# Mutating an antibody Fv against a mycobacterial polyketide cyclase

The target is a polyketide cyclase from an unclassified Mycobacterium.

Target sequence: MVEPVVVEHSRSMSVGVEDAFHGTLMMDVPAVFHRWYGPFPPIRQVLNEPNKWGTVGQTRTLKMAGGGSTLEELTKVDAPHCFAYHVGNIKGPLSLAASGIDGEFEFTPADTGTKTTWRWTVYPRSALTRPAVAMLGKAWHGWARQALDELSERLVH

Starting heavy (HC) and light (LC) chains, each numbered sequentially: VH: QVQLVQSGGEVKKPGASVKVSCKASGYLSENDVISWVRQAPGQGLEWMGWILVLNGNTKYAQKVQGRVSMTIDTHTSTANMELRSLRSDDTAVYYCAKGHLILHRGKYYSTVDVWGQGTTVTVSS VL: DVVMTQSPLSLPVTLGQPASISCRSSQSLFNPNIRSLLSWFQQRPGQSPRRLIYKVSKRDSGVPDRFSGSGSGTDFTLKISRVEAEDVGVYYCMQSAYLPLTFGGGTKVEIK

Predicted complex (target, then binder):
């Protein structure tokens, strides 16, 4: 069994935990992920999203620039504390290195708002691909910062 | 902070049935799970089963399988547990508890997060 | 069924001193995706249980930082760094990694 690569990034948000949770869960994904960051493409579309996104077992499809896609499935929804999802059916360059990703958002009260933590656990396809996944994980931190900064702006407007 | 408020205590004879209700102070989400746990006098905690708000599916502990029914009324945010064919060793405090649903590789798991105040059921002849 | 074994069964402690409670499972609770689903509950005299710790080591909201949890695999520990009078009660571990959910037998903490 190959050891997964775990990465996370935290940011302070100027809203309470209920608003941070709901705004993150219901974010406009293409608007938040509208830019390239190194190997990480913008997300162009969200397809097959249920009318009321937020129930364990629901799925949606994300389409990225460059033709890639993923299937997201909600795996845990514990409002307002956290939600988690699995990223599978990966199509595109990442599929060569990783078989899946578990994502989680955690929301912790803070004096001036909420600490939002975004974490990925990336499962390499093999020991041979793990170094490439680890390098992507290093780049991931900048992408996550870019995304959470964008999300922060949208939570207050 | 969801609070769980349970129905009052009951005294029953062997062979009877008891229904314990558990009302959530807020809305029960499809992501919630209601577990039932009992505690015999001077004893530890025994999980009896759960019901998923998502779809009403239940899992029961083997010791009470066939004698227990669990239901949820989402309109009133009330869970009910019925235990039939009561025996003296069913004397216990019965707790409802709310947890959140976790899906992993097609299987459901639940935490136990918050507890009701308990309902004393006494079975005596 | 996963058997959860707690020790000690009774734990008399002096106020202000540390306390340590052990919980051992009959099989590993490790799951790389959902982590070990091991929780600790406090039941004060005459009250319902209250969750203290979840996911082995995470403190629940409102739980004092003198409570800490640790462990992995089959061996888990709840520590109270400085016991206070309100800590009297019975402490239970619980696993939710396998059905049925199972609890330890309890550890009664009391002031000597």
């Amino acid at each position: 069994m190959v050891e997964p690569v775990v990465v996370e990034h935290s940011r302070s948000m100027s809203v309470g935990v209920e608003d941070a949770f709901h705004g993150t869960l219901m974010m406009d994904v293409p608007a938040v992920f509208h830019r390239w960051y190194g190997p990480f493409p913008p997300i162009r579309q969200v397809l097959n999203e249920p009318n009321k996104w937020g129930t364990v077992g629901q799925t949606r499809t994300l389409k990225m620039a460059g033709g890639g896609s993923t299937l997201e499935e909600l795996t845990k929804v514990d409002a307002p504390h956290c939600f988690a999802y699995h990223v599978g059916n990966i199509k595109g360059p990442l599929s060569l290195a990783a078989s899946g990703i578990d994502g989680e958002f955690e929301f912790t009260p803070a004096d001036t708002g909420t600490k939002t933590t975004w974490r990925w656990t990336v499962y390499p396809r093999s020991a041979l691909t793990r170094p490439a996944v680890a390098m992507l994980g290093k780049a991931w931190h900048g992408w996550a910062r870019q995304a959470l900064d964008e999300l922060s702006e949208r939570l207050v407007h | 902070q969801v609070q769980l408020v349970q129905s009052g205590g009951e005294v029953k004879k062997p062979g009877a049935s008891v229904k314990v209700s558990c009302k959530a102070s807020g809305y029960l989400s499809e992501n919630d799970v209601i577990s039932w746990v009992r505690q015999a006098p001077g004893q530890g905690l025994e999980w009896m089963g759960w019901i998923l708000v998502l779809n009403g599916n239940t899992k029961y502990a083997q010791k009470v399988q066939g004698r227990v029914s669990m239901t949820i009324d989402t309109h009133t945010s009330t869970a009910n547990m019925e235990l039939r064919s009561l025996r003296s060793d069913d004397t216990a405090v019965y707790y409802c508890a709310k947890g959140h649903l976790i899906l992993h590789r097609g299987k459901y798991y639940s935490t136990v997060d918050v507890w009701g105040q308990g309902t004393t059921v006494t079975v005596s002849s | 069924d996963v058997v959860m074994t707690q020790s000690p069964l009774s734990l008399p402690v002096t106020l202000g001193q540390p306390a340590s409670i052990s919980c051992r499972s009959s099989q590993s609770l490790f799951n790389p995706n959902i982590r070990s689903l091991l929780s600790w509950f406090q039941q004060r005299p005459g009250q319902s249980p209250r969750r203290l710790i979840y996911k082995v080591s995470k403190r629940d909201s409102g739980v004092p930082d003198r409570f800490s949890g640790s462990g992995s695999g089959t061996d888990f520990t709840l520590k109270i760094s400085r016991v206070e009078a309100e800590d009297v009660g019975v402490y239970y571990c619980m696993q939710s990694a396998y059905l049925p959910l199972t609890f330890g037998g309890g550890t009664k903490v009391e002031i000597k």

Every structure and binding effect described here is computed rather than measured.

## HC Asn31→Ile and Leu103→Arg

The first trial combines HC Asn31→Ile with Leu103→Arg and ranks far worse than the starting design, which remains the incumbent, the best design so far. HC Asn31, in CDR-H1, hydrogen-bonds to the backbone of target Gly54 and Val56. HC Leu103, in CDR-H3, lies against target Val56 and Glu73 and forms a main-chain hydrogen bond with target Thr75. The variant cannot be placed reliably, and either the lost amide or the added charge could be responsible.

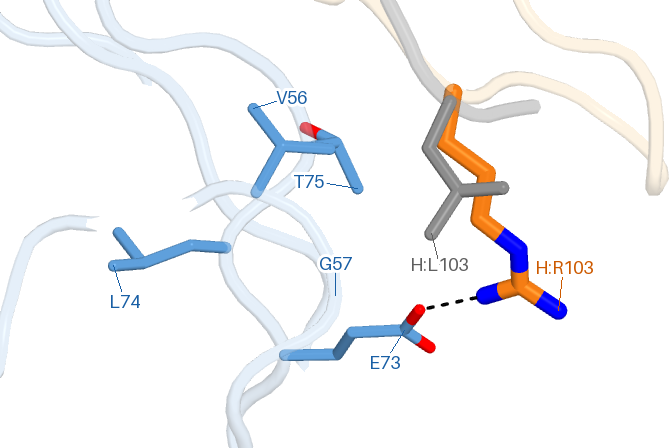
HC Leu103→Arg near target Val56, Glu73 and Thr75, with the old side chain gray, the new one orange and target residues blue. Dashes in these pictures mark polar contacts in a single prediction; some don't hold up in repeat predictions, and the text doesn't count them.

## HC Leu54→Met, Leu103→Phe and Tyr108→Lys

With these three HC mutations, computed binding goes down. Met54, in CDR-H2, rests on target Val56, which leucine only grazed. HC Phe103 keeps the leucine's contacts and adds target Gly57, while HC position 108 makes no lasting contact with either side chain. The added packing leaves the decline unexplained.

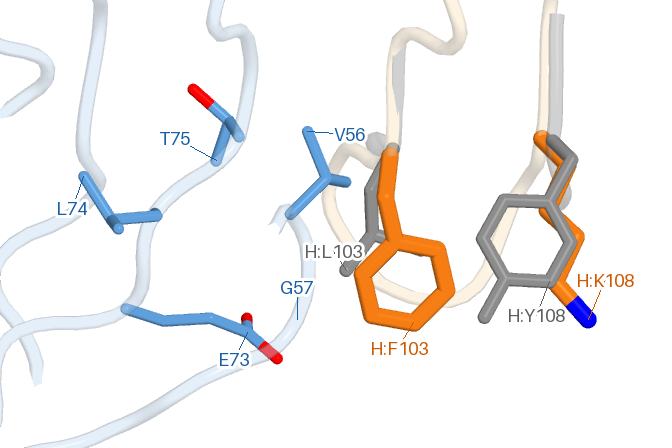
HC Leu103→Phe and Tyr108→Lys, with target Val56, Gly57, Glu73 and Thr75.

## HC Ile102→Asn and Leu103→Ser

Predicted affinity decreases sharply when Ile102→Asn accompanies Leu103→Ser, and no dependable pose emerges. In the incumbent, these HC residues cover target Lys76, Val56 and Glu73. Two polar replacements probably bury that surface poorly, although their effects cannot be separated.

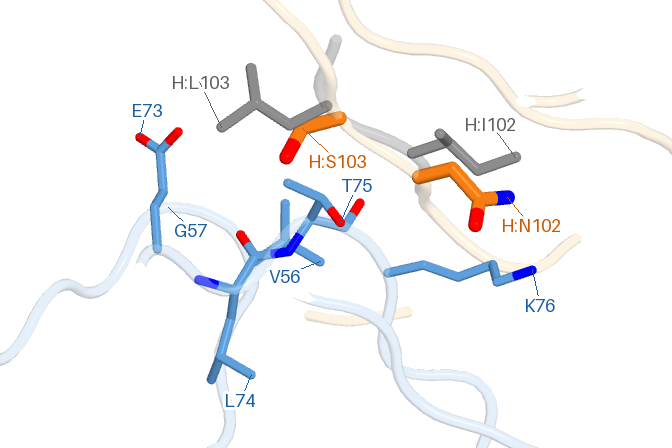
HC Ile102→Asn and Leu103→Ser overlaid on the incumbent's pose, near target Val56, Glu73 and Lys76.

## LC Arg35→Gly

LC Arg35→Gly ranks far worse. This CDR-L1 arginine only brushes target Val6 and Thr121, yet the variant has no well-defined pose. Such marginal contacts do not account for so large a loss.

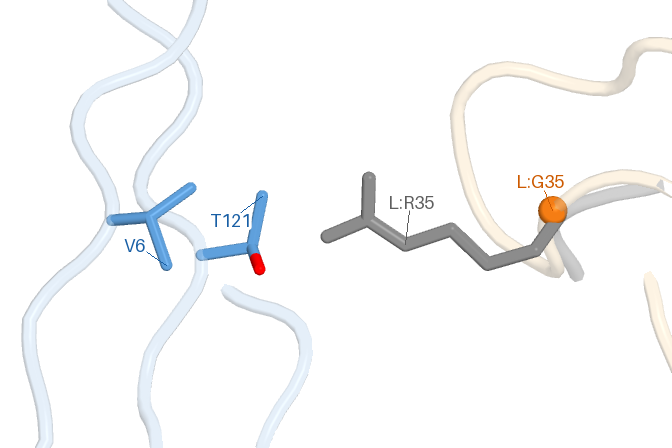
LC Arg35→Gly overlaid on the incumbent's pose, with target Val6 and Thr121.

## HC Val112→Ala

Shortening HC Val112 to alanine sends computed binding far down and leaves the pose uncertain. The valine has no persistent target contact, so any role is presumably indirect, perhaps supporting the base of CDR-H3.

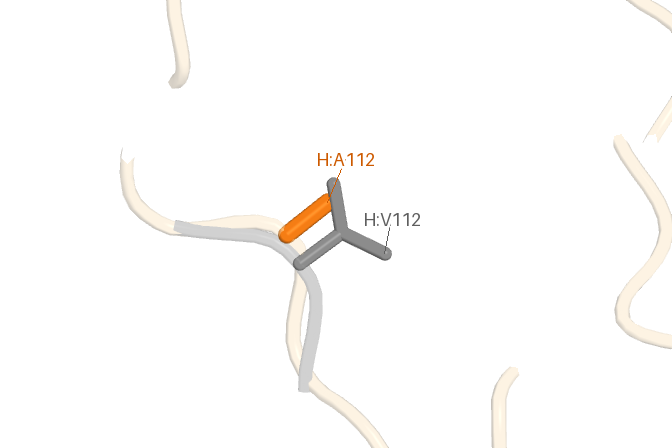
HC Val112→Ala overlaid on the incumbent's pose, with no target residue near enough to draw.

## HC Ile102→His

HC Ile102→His produces a large decrease in predicted affinity. Both side chains lie against target Lys76, so the contacts alone offer no explanation. A branched hydrocarbon may suit the lysine's aliphatic stem better than a polar ring does.

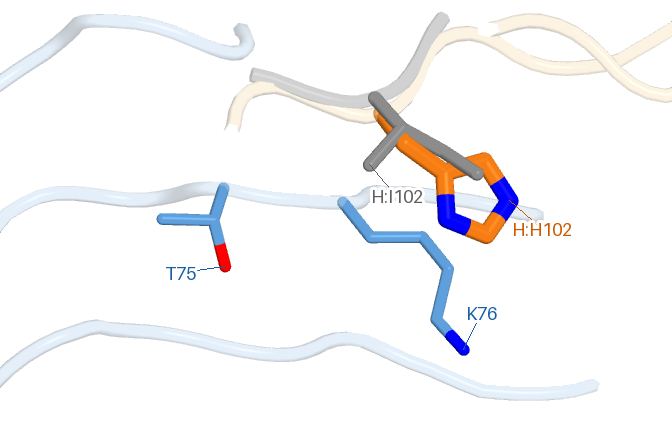
HC Ile102→His beside target Thr75 and Lys76.

## HC Leu54→Trp and LC Lys55→His

The variant carrying HC Leu54→Trp and LC Lys55→His ranks far worse, without a trustworthy pose. Tryptophan may crowd target Thr55 and Val56, which leucine scarcely reaches. Histidine removes a positive charge near target Lys76, but also the one that forms a salt bridge with target Glu104. Either mutation could be the cause.

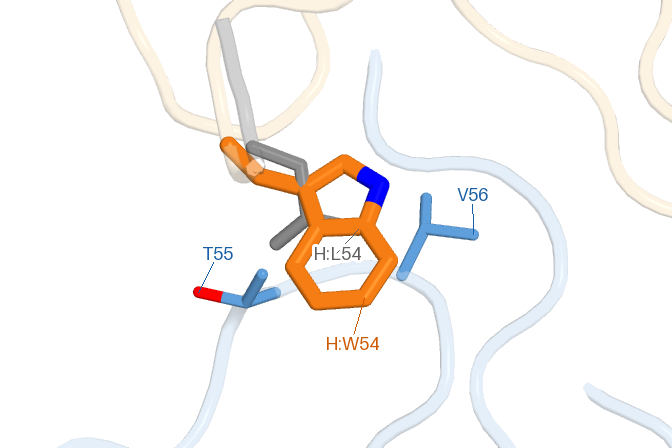
HC Leu54→Trp overlaid on the incumbent's pose, near target Thr55 and Val56.

## HC His100→Phe

HC His100→Phe leaves computed binding about level, and the incumbent stays. Phenylalanine keeps the packing against target Lys76 and Asp78 but gives up the hydrogen bond to Asp78, which therefore appears dispensable. HC Asn31 also loses touch with target Thr55.

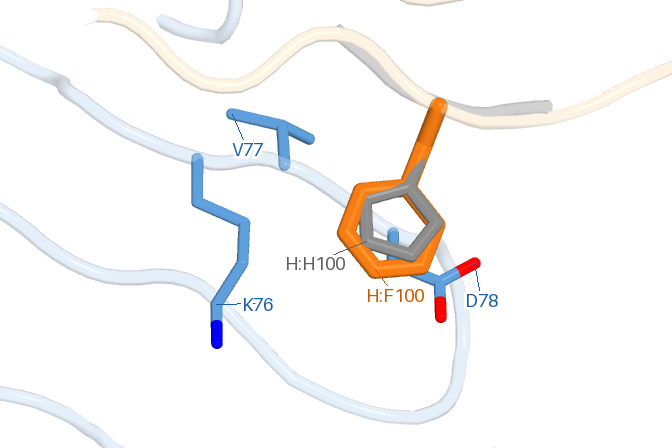
HC His100→Phe with target Lys76, Val77 and Asp78.

## HC Leu52→Ile, LC Pro32→Ile and LC Asn33→Gly

Predicted affinity increases with these three mutations, and all are carried forward in a new incumbent. LC Pro32 barely reached target Tyr123, whereas isoleucine settles against Met1, Pro4 and Tyr123. LC Gly33 forfeits the asparagine's hydrogen bond to that tyrosine, and HC position 52 still makes no regular contact. Elsewhere, HC Asn31 gains packing on target Val56, and HC Leu54 on target Thr55. Broader nonpolar contact plausibly outweighs the lost bond, but no single mutation can be credited.

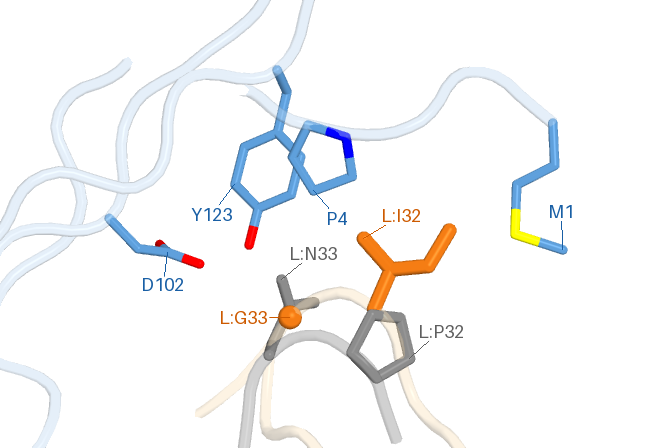
LC Pro32→Ile and Asn33→Gly with target Met1, Pro4, Asp102 and Tyr123.

## HC Leu101→Pro, HC Asp113→Ile and LC Ile32→Leu

Together, these mutations rank far worse and yield no reliable pose. Proline replaces the HC leucine that covers target Val56 and may distort CDR-H3. LC Leu32 alters the branching of the side chain facing target Met1, Pro4 and Tyr123, while HC Asp113 has no stable contact to lose. Their separate contributions are unknown.

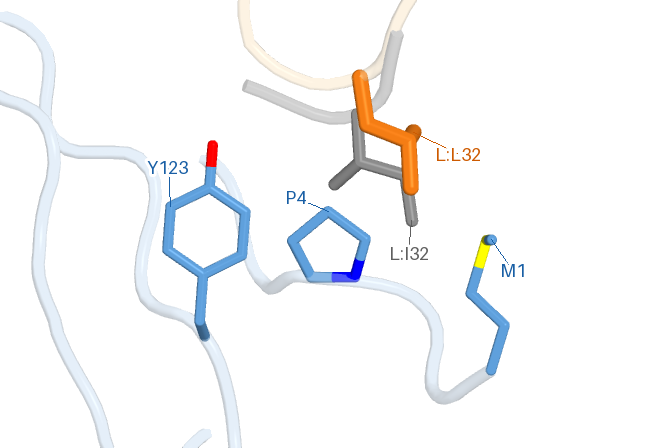
LC Ile32→Leu near target Met1, Pro4 and Tyr123.

## LC Ile32→Met and Gly33→Arg

Computed binding goes down for LC Ile32→Met with Gly33→Arg. Methionine sustains none of the isoleucine's contacts, although arginine now leans on target Tyr123. That one contact may be poor compensation for the patch lost around the target's N-terminus.

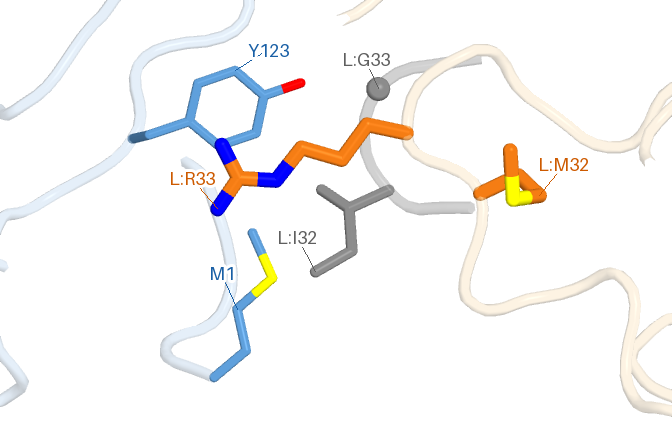
LC Ile32→Met and Gly33→Arg near target Met1 and Tyr123, with the old binder overlaid on the new pose.

## HC Asp113→His

HC Asp113→His ranks about the same and is not retained. The aspartate sat near the like charge of target Asp78 in the starting design, but has no consistent contact in the incumbent, so there may be little repulsion left to relieve. Histidine makes no contact either. LC Ile32 loses target Pro4, and LC Lys55 loses its salt bridge to target Glu104, at no evident net cost.

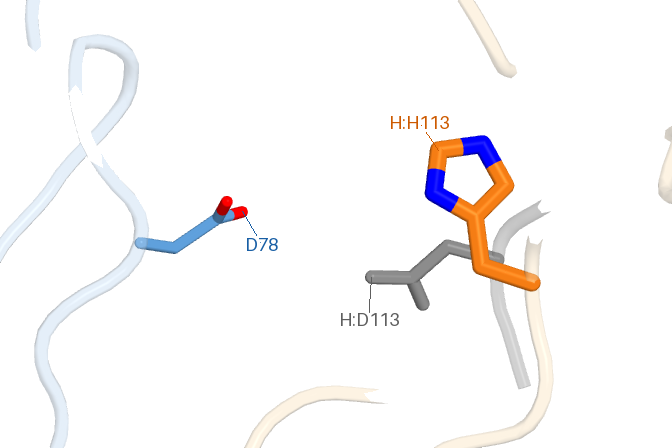
HC Asp113→His with target Asp78.

## HC His100→Leu and LC Arg35→Gly

Pairing HC His100→Leu with LC Arg35→Gly ranks better, and both enter the incumbent. Leucine packs against target Lys76 and Asp78 without the histidine's hydrogen bond, and may simply fit better. LC position 35 has no lasting contact before or after, and the LC contacts with target Pro4 and Glu104 lapse here too. The contacts do not single out the source of the gain. Since Arg35→Gly alone ranked far worse in the starting design, its effect seems to depend on the other residues present.

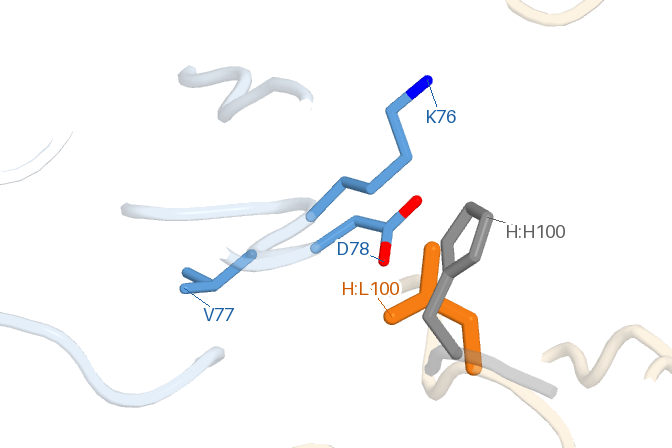
HC His100→Leu beside target Lys76, Val77 and Asp78.

## HC Leu54→Gln

HC Leu54→Gln increases predicted affinity and is carried forward. Glutamine preserves the packing on target Thr55 and adds a hydrogen bond to the backbone of target Val56, although HC Leu103 loses its contact with that valine. A side chain long enough to pack, with an amide tip to engage the loop backbone, probably explains the improvement.

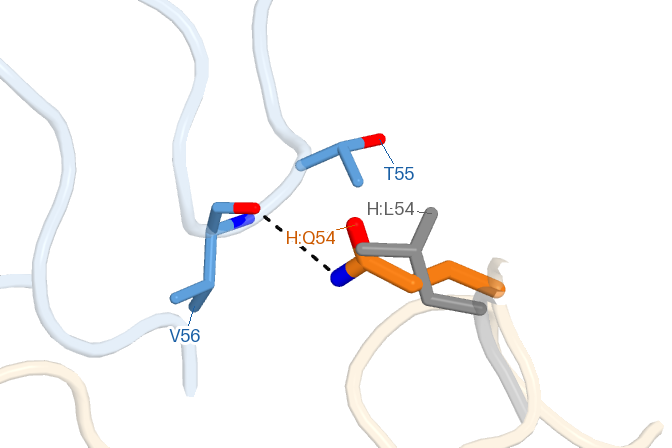
HC Leu54→Gln with target Thr55 and Val56.

## HC Gln54→Ser and Leu100→Lys

Computed binding drops steeply under HC Gln54→Ser and Leu100→Lys. Serine, apparently too short, hardly reaches target Thr55 and loses the bond to target Val56. Lysine lies against target Asp78 as leucine does, but forms no salt bridge despite its opposite charge. HC Asn31 regains target Thr55, while a salt bridge between HC Arg105 and target Asp102 disappears. Both mutations may contribute.

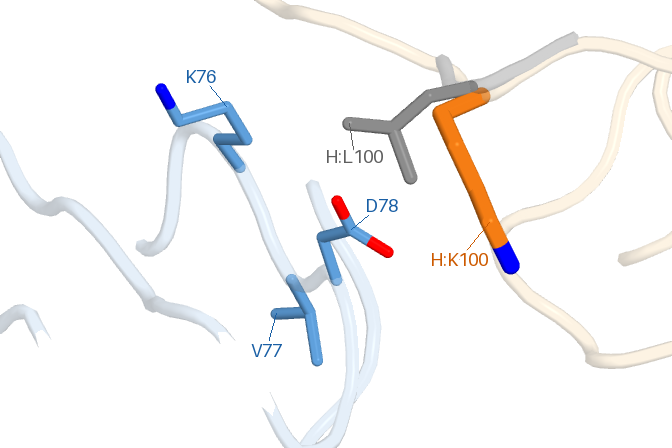
HC Leu100→Lys near target Lys76, Val77 and Asp78.

## HC Asn31→Leu

On its own, HC Asn31→Leu ranks far worse, and the pose becomes uncertain. Asparagine packs against target Val56 and Val77 while hydrogen-bonding to the backbone of Gly54 and Val56. Leucine has a similar shape but cannot make those bonds, which suggests that the amide anchors this loop. The first trial, with isoleucine here, fits that reading.

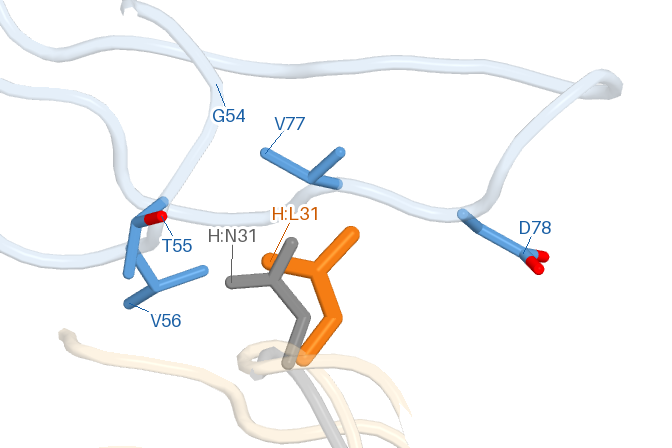
HC Asn31→Leu overlaid on the incumbent's pose, with target Gly54, Thr55, Val56 and Val77.

## HC Thr111→Ser and LC Ile34→Leu

Predicted affinity is essentially unchanged by HC Thr111→Ser with LC Ile34→Leu, so neither is kept. Both are conservative substitutions at positions with no sustained target contact before or after.

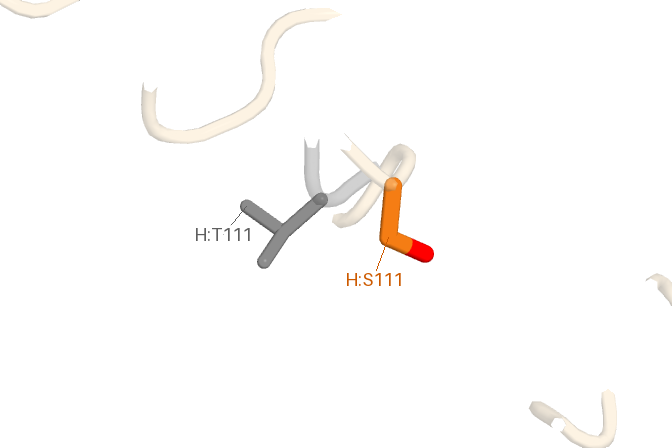
HC Thr111→Ser, with no target residue near enough to draw.

## The final design and what the target favors

The best design carries HC Leu52→Ile, Leu54→Gln and His100→Leu with LC Pro32→Ile, Asn33→Gly and Arg35→Gly. It ranks far better than the start, and its interface is predicted with confidence.

Final sequences: VH: QVQLVQSGGEVKKPGASVKVSCKASGYLSENDVISWVRQAPGQGLEWMGWIIVQNGNTKYAQKVQGRVSMTIDTHTSTANMELRSLRSDDTAVYYCAKGLLILHRGKYYSTVDVWGQGTTVTVSS VL: DVVMTQSPLSLPVTLGQPASISCRSSQSLFNIGIGSLLSWFQQRPGQSPRRLIYKVSKRDSGVPDRFSGSGSGTDFTLKISRVEAEDVGVYYCMQSAYLPLTFGGGTKVEIK

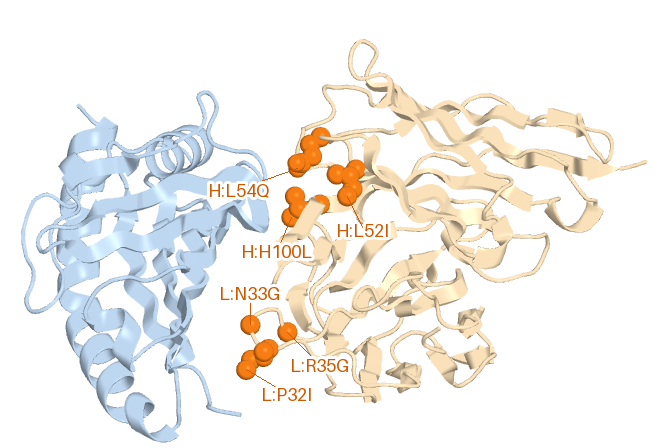
The final complex, with the target pale blue, the binder pale orange and side chains that differ from the start as orange spheres.

At the target's Gly54–Val56 loop, the predictions favor amide side chains that hydrogen-bond to the backbone: asparagine at HC 31 and glutamine at HC 54. HC Glu30 adds a hydrogen bond to target Thr55, and HC Leu101 covers target Val56.

Along the target strand from Glu73 to Asp78, they favor aliphatic residues in CDR-H3. HC Leu100 meets target Asp78, HC Ile102 lies on target Lys76, and HC Leu103 packs against target Glu73 and Thr75 while pairing with the backbone of the latter. Beyond this core, HC Arg105 forms a salt bridge with target Asp102, and LC Ile32 contacts target Met1.

The predictions most clearly disfavor replacing the amide at HC 31 with a hydrocarbon, placing histidine at HC 102, and trimming HC Val112 despite its lack of target contact. Variants with polar or charged residues at HC 103, or lysine at HC 100, also rank far worse, though always alongside another mutation. For this strand, charged as it is, the models point toward close nonpolar packing rather than added countercharges.